# Nanobody variants against a DUF4936 family protein

The target was a DUF4936 family protein from Zetaproteobacteria, or possibly one domain of it: MPDAFVWYHASEELEPALLAWMDVVETEAGVRGKLYVRKENEKVTFMECYSDVSSPTILRIEQLAAANTLFTSLTRRCESFIRLDNHAPRYDQ

The starting binder was a nanobody (VHH): QLQLVESGGGLVQAGGSMRLSCAASRNDDDYMMGWHRQAPGKQRELVAKIFGEGGATADSVKGRFTISRDNTKNTVYLQMNSLKVEDTAVYYCAAREIGSGDEYWGQGTQVTVSS

A model of the two together, with the target as the first chain:
């Protein structure tokens, strides 16, 4: 399964609320992600990273976010990537 | 791929109401749908967005604009009430596919609010 990456620009004041949001995702969608931040001058970017997530789980996460007032003014960008791993066994299915 | 067609724009008096429609060429369940606007000489701004049962509007139009969708018609609506001259802009429907990040934009529809 691919990894999902969700990024957005937001105020650094939201860090505690975004950490709590990661707990909500675990409770309501059953997946524990990792939250990252990058601060460049006056621009703060957050990234939520979810390993090995199904498409229904990604859509569930985005549904929860769309219903959460924390993200009312934010533009969440959700992108999926296949992880390259040269140590993983190869399977036809 | 996904085609978006806006309709419903035009001329309206200040204080009036107008409803914009955005028809998608296929099922749009996997898309964050939204309305943006661009006034002359200004940057394009998000007006409203909707995904699943969750929708939101920008602070500048809160309480006046409402976004909704009819999943049976793959159509998203923007109800605009209590219109002001400063709402004059070209309004664009946009879609962002969850997962791929691909964006699709309509051609835009002019809304003109006269005093």
């Amino acid at each position: 399964m691919p990894d999902a990456f969700v990024w957005y620009h937001a105020s650094e004041e939201l860090e505690p609320a975004l950490l709590a949001w990661m707990d909500v995702v675990e409770t309501e969608a059953g997946v524990r992600g990792k939250l990252y931040v990058r601060k460049e001058n006056e621009k703060v970017t957050f990234m939520e990273c979810y390993s090995d997530v199904s498409s229904p789980t990604i859509l569930r996460i985005e549904q929860l976010a769309a219903a959460n007032t924390l993200f009312t003014s934010l533009t969440r960008r959700c992108e999926s990537f296949i992880r390259l791993d040269n140590h993983a066994p190869r399977y036809d299915q | 791929q996904l085609q978006l067609v806006e309709s419903g724009g035009g001329l309206v008096q200040a204080g009036g109401s107008m409803r914009l429609s955005c028809a998608a060429s296929r099922n749009d369940d996997d898309y964050m749908m939204g309305w943006h606007r661009q006034a002359p000489g200004k940057q394009r701004e998000l007006v409203a967005k909707i995904f699943g049962e969750g929708g939101a509007t920008a602070d500048s139009v809160k309480g006046r604009f409402t976004i909704s969708r009819d999943n049976t018609k793959n159509t998203v609506y923007l109800q605009m009430n209590s219109l002001k001259v400063e709402d004059t802009a070209v309004y664009y429907c946009a879609a962002r596919e969850i997962g791929s990040g691909d964006e699709y934009w309509g051609q835009g529809t002019q809304v003109t609010v006269s005093s």

The target site comprised a helix (Ile58 to Ala67), a loop (Phe71 to Arg76) and a strand (Arg77 to Ser80). The nanobody's second binding loop, CDR2, met the helix and loop, CDR3 lay along the strand and reached the helix, and CDR1 touched target Leu59. Residues are numbered sequentially along each chain, without an antibody numbering scheme.

All structures and effects described here are predictions from a structural model, plausible but untested by experiment. Each variant was compared with its parent sequence, the best design up to that point.

## 1. G54V/G99W

G54V/G99W was predicted to weaken binding. In the parent sequence, Gly54 of CDR2 grazed target Ala66 and Ala67, while Gly99 of CDR3 formed backbone-to-backbone hydrogen bonds with target Cys78 and Ser80. The variant could not be placed reliably on the target, and this result alone did not separate the two mutations.

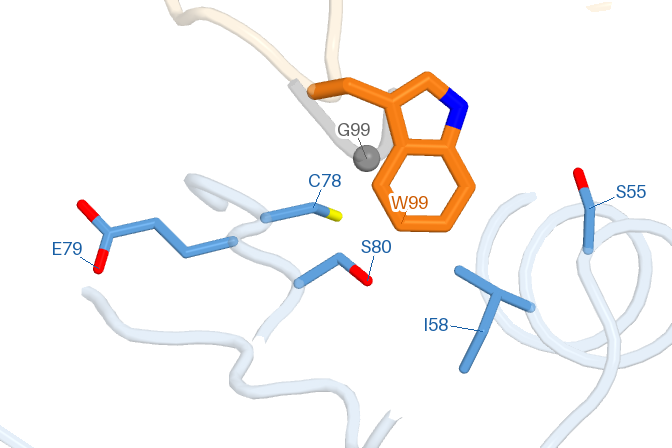
G99W beside target Cys78, Glu79 and Ser80, with the old residue in gray, the new one in orange and the target in blue. These views use one predicted model apiece and draw its polar contacts as dashes; the text goes by what most predictions agree on, which may be fewer bonds.

## 2. G54V

G54V alone left the modelled interaction essentially unchanged and was not kept. Valine packed against target Ala66 more fully than glycine had, to no evident benefit. This implicated G99W in variant 1, perhaps because a bulky indole ring cannot fit where the two backbones pair.

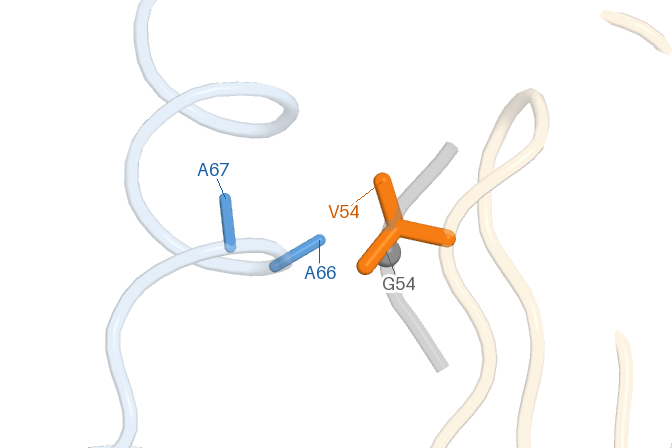
G54V beside target Ala66 and Ala67.

## 3. A56I

With A56I, the modelled interaction got weaker. Ala56 of CDR2 had rested against target Thr72, and the variant had no dependable binding pose. The larger, branched isoleucine may have crowded the target loop.

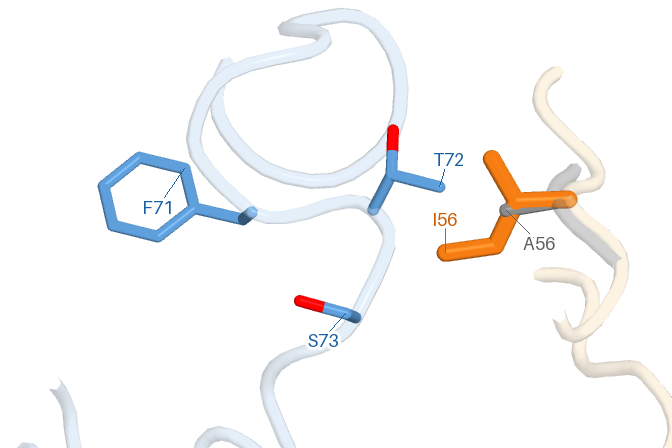
A56I laid onto the parent's pose, near target Phe71, Thr72 and Ser73.

## 4. M32Y

M32Y was predicted to strengthen binding greatly and entered the parent sequence. Met32 of CDR1 had made no steady target contact. Tyrosine hydrogen-bonded to target Glu62 and packed against Glu62, Arg76 and Cys78.

Its rigid ring probably filled space between helix and strand while presenting a hydroxyl to the acidic side chain. The gain came despite the loss of a salt bridge between binder Glu103 and target Arg77.

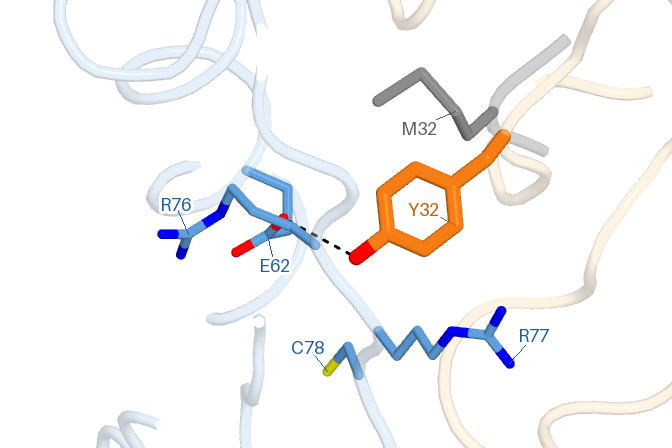
M32Y among target Glu62, Arg76, Arg77 and Cys78.

## 5. K49T/F51L

K49T/F51L made the modelled interaction much weaker. In CDR2, Lys49 had hydrogen-bonded to the backbone of target Phe71, Thr72 and Leu74, and Phe51 had lain against Leu59, Glu62, Gln63 and Ala66 of the target helix. No reliable complex emerged for the variant. Threonine is probably too short to reach the loop carbonyls available to a lysine amine, although either mutation could have contributed.

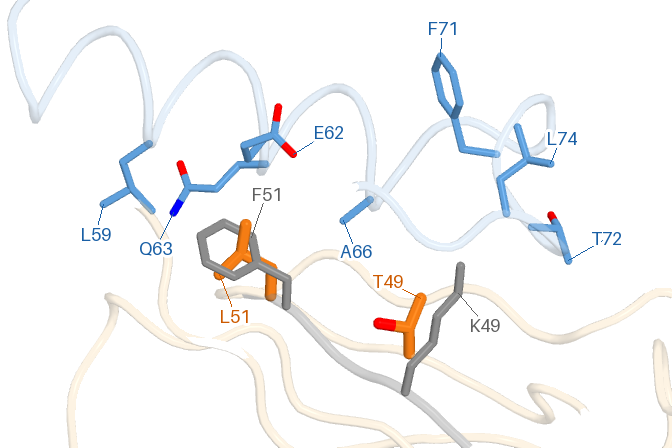
K49T/F51L with target residues including Glu62, Ala66, Phe71, Thr72 and Leu74.

## 6. D28I/F51L

D28I/F51L made the modelled interaction stronger, and both mutations were carried forward. Binder position 28 had no steady target contact before or after. Leu51 kept the packing against target Glu62 and Ala66 but not Leu59 or Gln63. Binder Asp30 and Tyr32 also stopped packing against target Leu59 and Arg76, respectively.

These contacts did not explain the gain, and neither mutation could be credited alone. Since leucine was tolerated here, K49T became the likelier cause of the loss in variant 5.

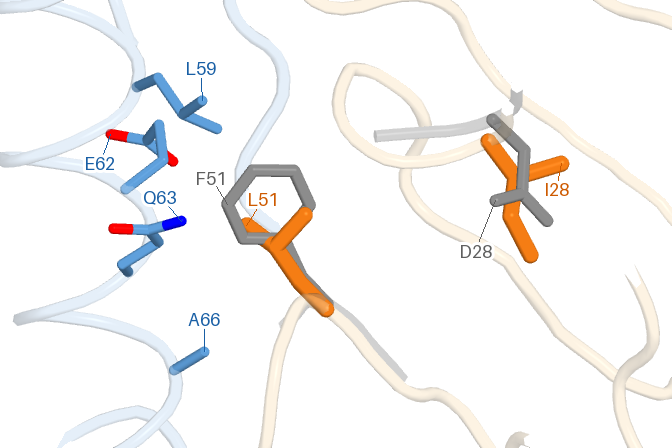
D28I/F51L with target Leu59, Glu62, Gln63 and Ala66.

## 7. Y32P/S100G

Y32P/S100G was predicted to weaken binding sharply. Binder Tyr32 had engaged target Glu62 and Cys78, whereas Ser100 of CDR3 had only brushed Cys78. The variant's pose was uncertain. Proline lacks both the aromatic ring and the hydroxyl of tyrosine, making it the more plausible cause, though glycine may also have loosened CDR3.

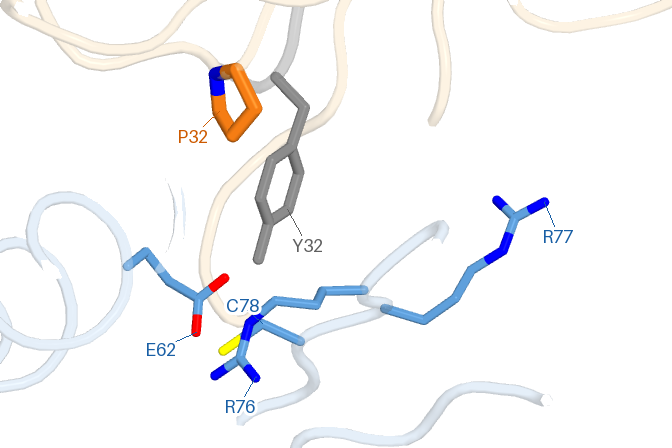
Y32P near target Glu62, Arg76, Arg77 and Cys78.

## 8. Y32L/R96Y

The modelled interaction of the Y32L/R96Y variant was much weaker, and its placement was unreliable. Leucine cannot reproduce the hydrogen bond from Tyr32 to target Glu62. The variant also gave up Arg96 of CDR3, which had packed against target Arg77 despite their shared positive charge. Either change could have accounted for the loss.

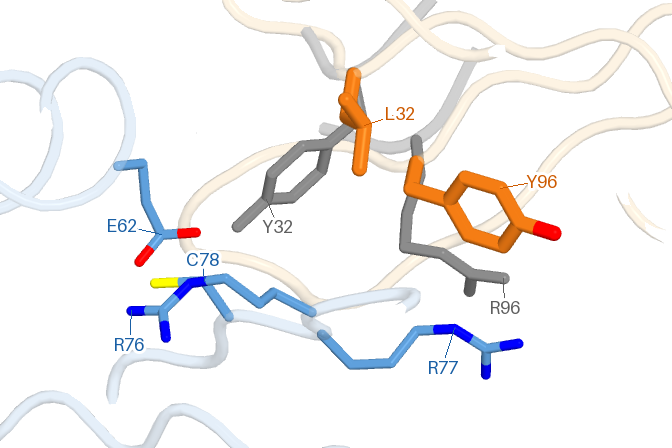
Y32L/R96Y with target Glu62, Arg76, Arg77 and Cys78.

## 9. D29V/D30N

D29V/D30N was predicted to strengthen binding, and the variant became the parent sequence. Both CDR1 positions only skimmed target Leu59 before and after, so the contacts offered no explanation. Removing negative charge near a helix bearing Glu62 may have eased longer-range repulsion, but the share of each mutation was unknown.

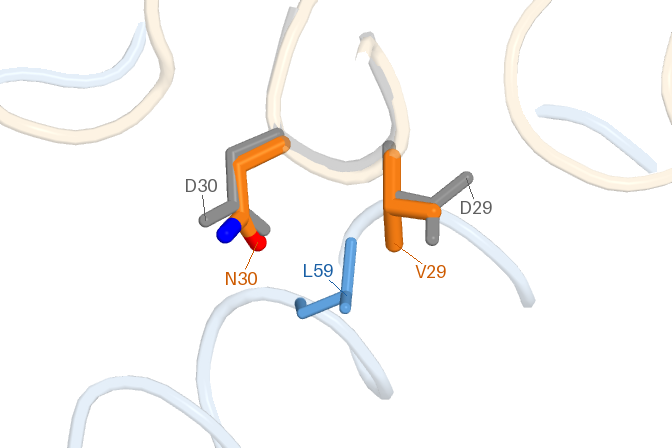
D29V/D30N beside target Leu59.

## 10. R96K

R96K greatly weakened the modelled interaction. Binder Arg96 had packed against target Arg77, whereas lysine made no lasting contact. Because the charge was preserved, shape probably mattered. The flat guanidinium groups of two arginines can stack despite their like charges, an arrangement that lysine's amine cannot copy.

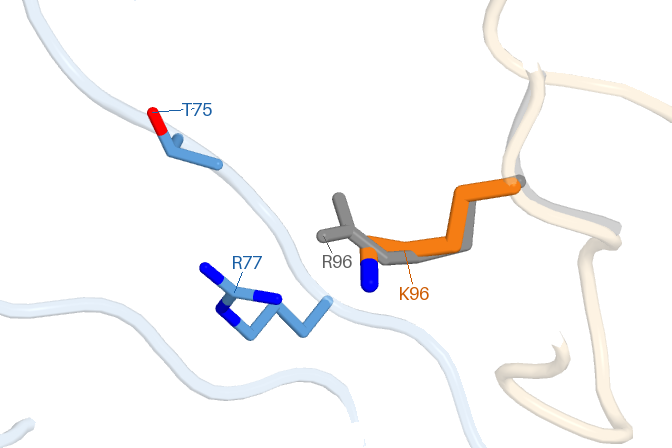
R96K near target Thr75 and Arg77.

## 11. R96Q/G99W

For R96Q/G99W, predicted binding was much weaker, and no trustworthy pose was obtained. Both replaced residues had held the target strand, Arg96 at Arg77 and Gly99 at the backbone of Cys78 and Ser80. Earlier variants suggested that both positions were sensitive, so neither mutation could be singled out.

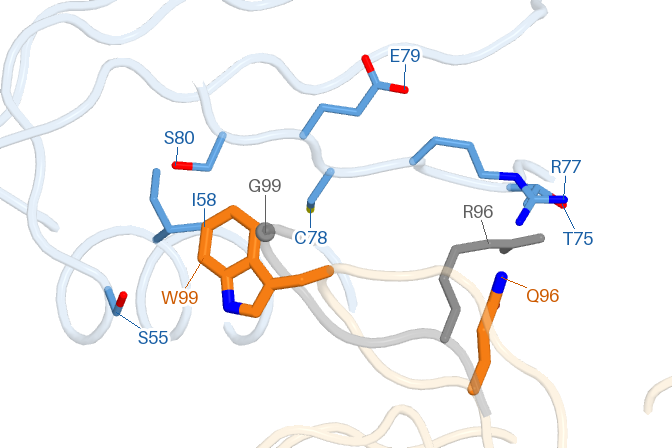
R96Q/G99W with target residues including Arg77, Cys78 and Ser80.

## 12. V29L/A56S

V29L/A56S was predicted to weaken binding. Binder Leu29 packed against target Leu59, which valine had only grazed, while Ser56 stayed in marginal contact with target Thr72, as alanine had. The contacts did not account for the loss, and the added hydrophobic packing was not enough to favor the pair.

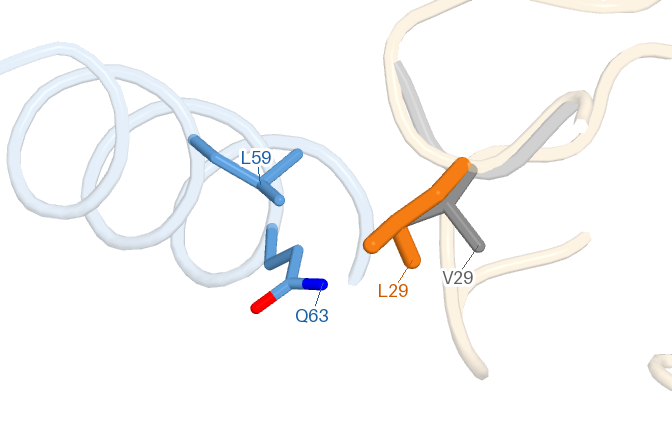
V29L beside target Leu59 and Gln63.

## 13. Y32V

With Y32V, the modelled interaction became far weaker. Tyrosine's hydrogen bond and packing with target Glu62 disappeared, and valine formed no steady contact in their place. This single mutation isolated the importance of Tyr32. Like the original methionine, valine suggested that hydrophobic character alone was insufficient here.

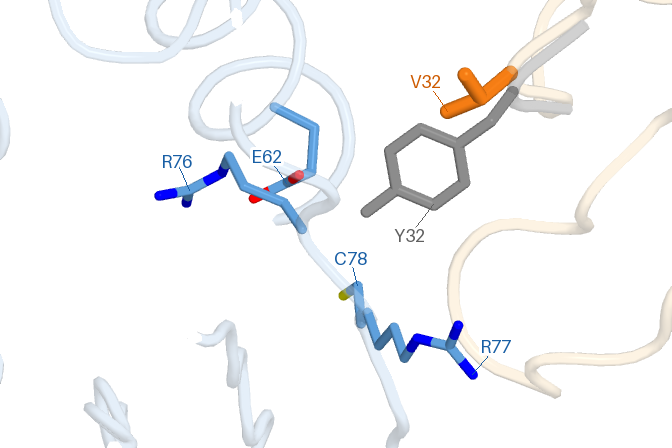
Y32V near target Glu62, Arg76, Arg77 and Cys78.

## 14. R96N

R96N was predicted to weaken binding substantially. Asparagine removed the close approach of like charges but kept only a glancing contact with target Arg77. Together with R96K, this suggested that arginine's reach and flat packing surface outweighed any repulsion.

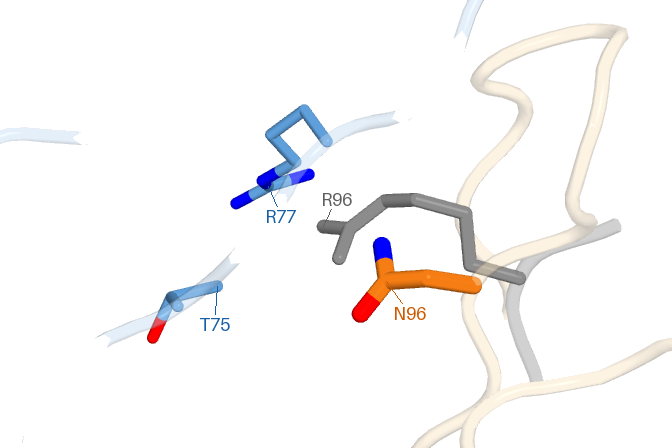
R96N near target Thr75 and Arg77.

## 15. Y32K/S100L

Y32K/S100L left the modelled interaction much weaker, with no well-defined pose. Lysine could in principle pair with target Glu62, but its flexible chain may be a poor substitute for the packed, hydrogen-bonded tyrosine. Leucine also added bulk where binder Ser100 had lightly touched target Cys78, so the cause remained unresolved.

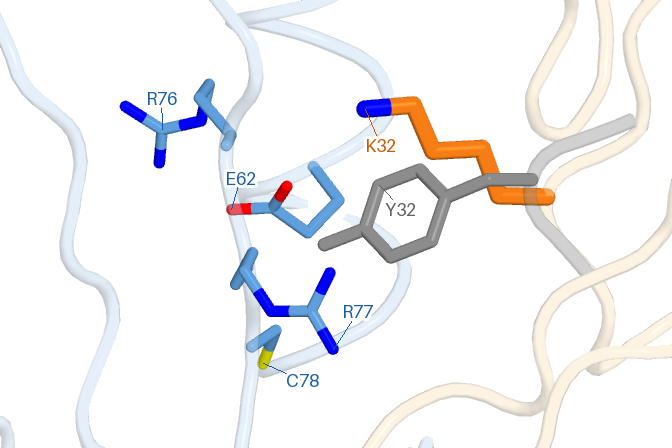
Y32K with target Glu62, Arg76, Arg77 and Cys78.

## 16. I98R/G99A

I98R/G99A was predicted to weaken binding severely. Binder Ile98 had packed against target Cys78, next to the backbone pairing made by Gly99, and the variant could not be positioned with confidence. Arginine may have put charge into a nonpolar contact, and even alanine's methyl group may have disturbed the pairing. Neither was tested alone.

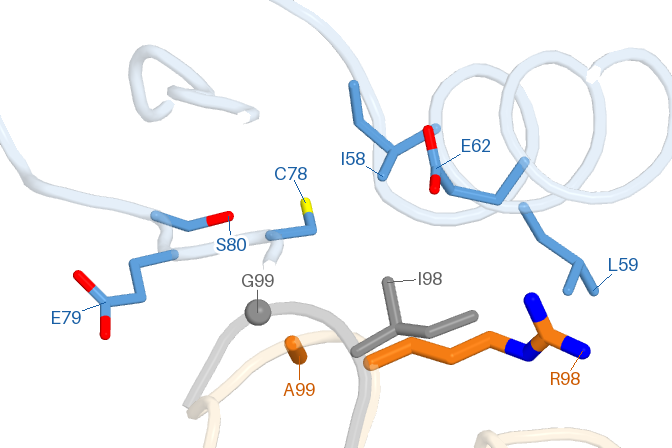
I98R/G99A laid onto the parent's pose, near target Leu59, Glu62, Cys78 and Ser80.

## The final design and what the target favors

The best design was variant 9, which carried D28I/D29V/D30N/M32Y/F51L and was predicted to bind far more strongly than the starting nanobody: QLQLVESGGGLVQAGGSMRLSCAASRNIVNYYMGWHRQAPGKQRELVAKILGEGGATADSVKGRFTISRDNTKNTVYLQMNSLKVEDTAVYYCAAREIGSGDEYWGQGTQVTVSS

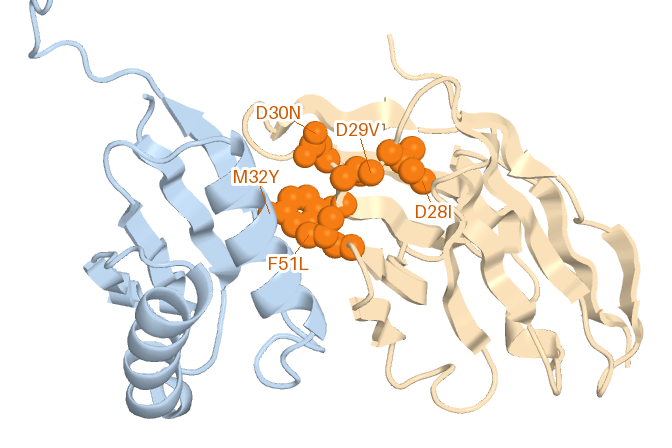
The final complex, with the target in pale blue, the binder in pale orange and side chains that differ from the start as orange spheres.

The final interface was modelled with confidence. At the target helix, the predictions favored tyrosine at binder position 32, with a ring to pack against Glu62 and a hydroxyl to hydrogen-bond to it. A hydrophobic residue at binder position 51, finally leucine, packed against Glu62 and Gln63. At the target loop, they favored the long hydrogen-bond donor Lys49, although it was never mutated alone. Along the target strand, they favored binder Arg96 against Arg77 and, on less direct evidence, nonpolar Ile98 against Cys78 and Gly99 for backbone pairing with Cys78 and Ser80.

A less acidic CDR1 accompanied further predicted gains without forming new contacts. The predictions disfavored replacing Tyr32 or Arg96, even with lysine at position 96, and suggested avoiding added bulk at binder positions 56 and 99.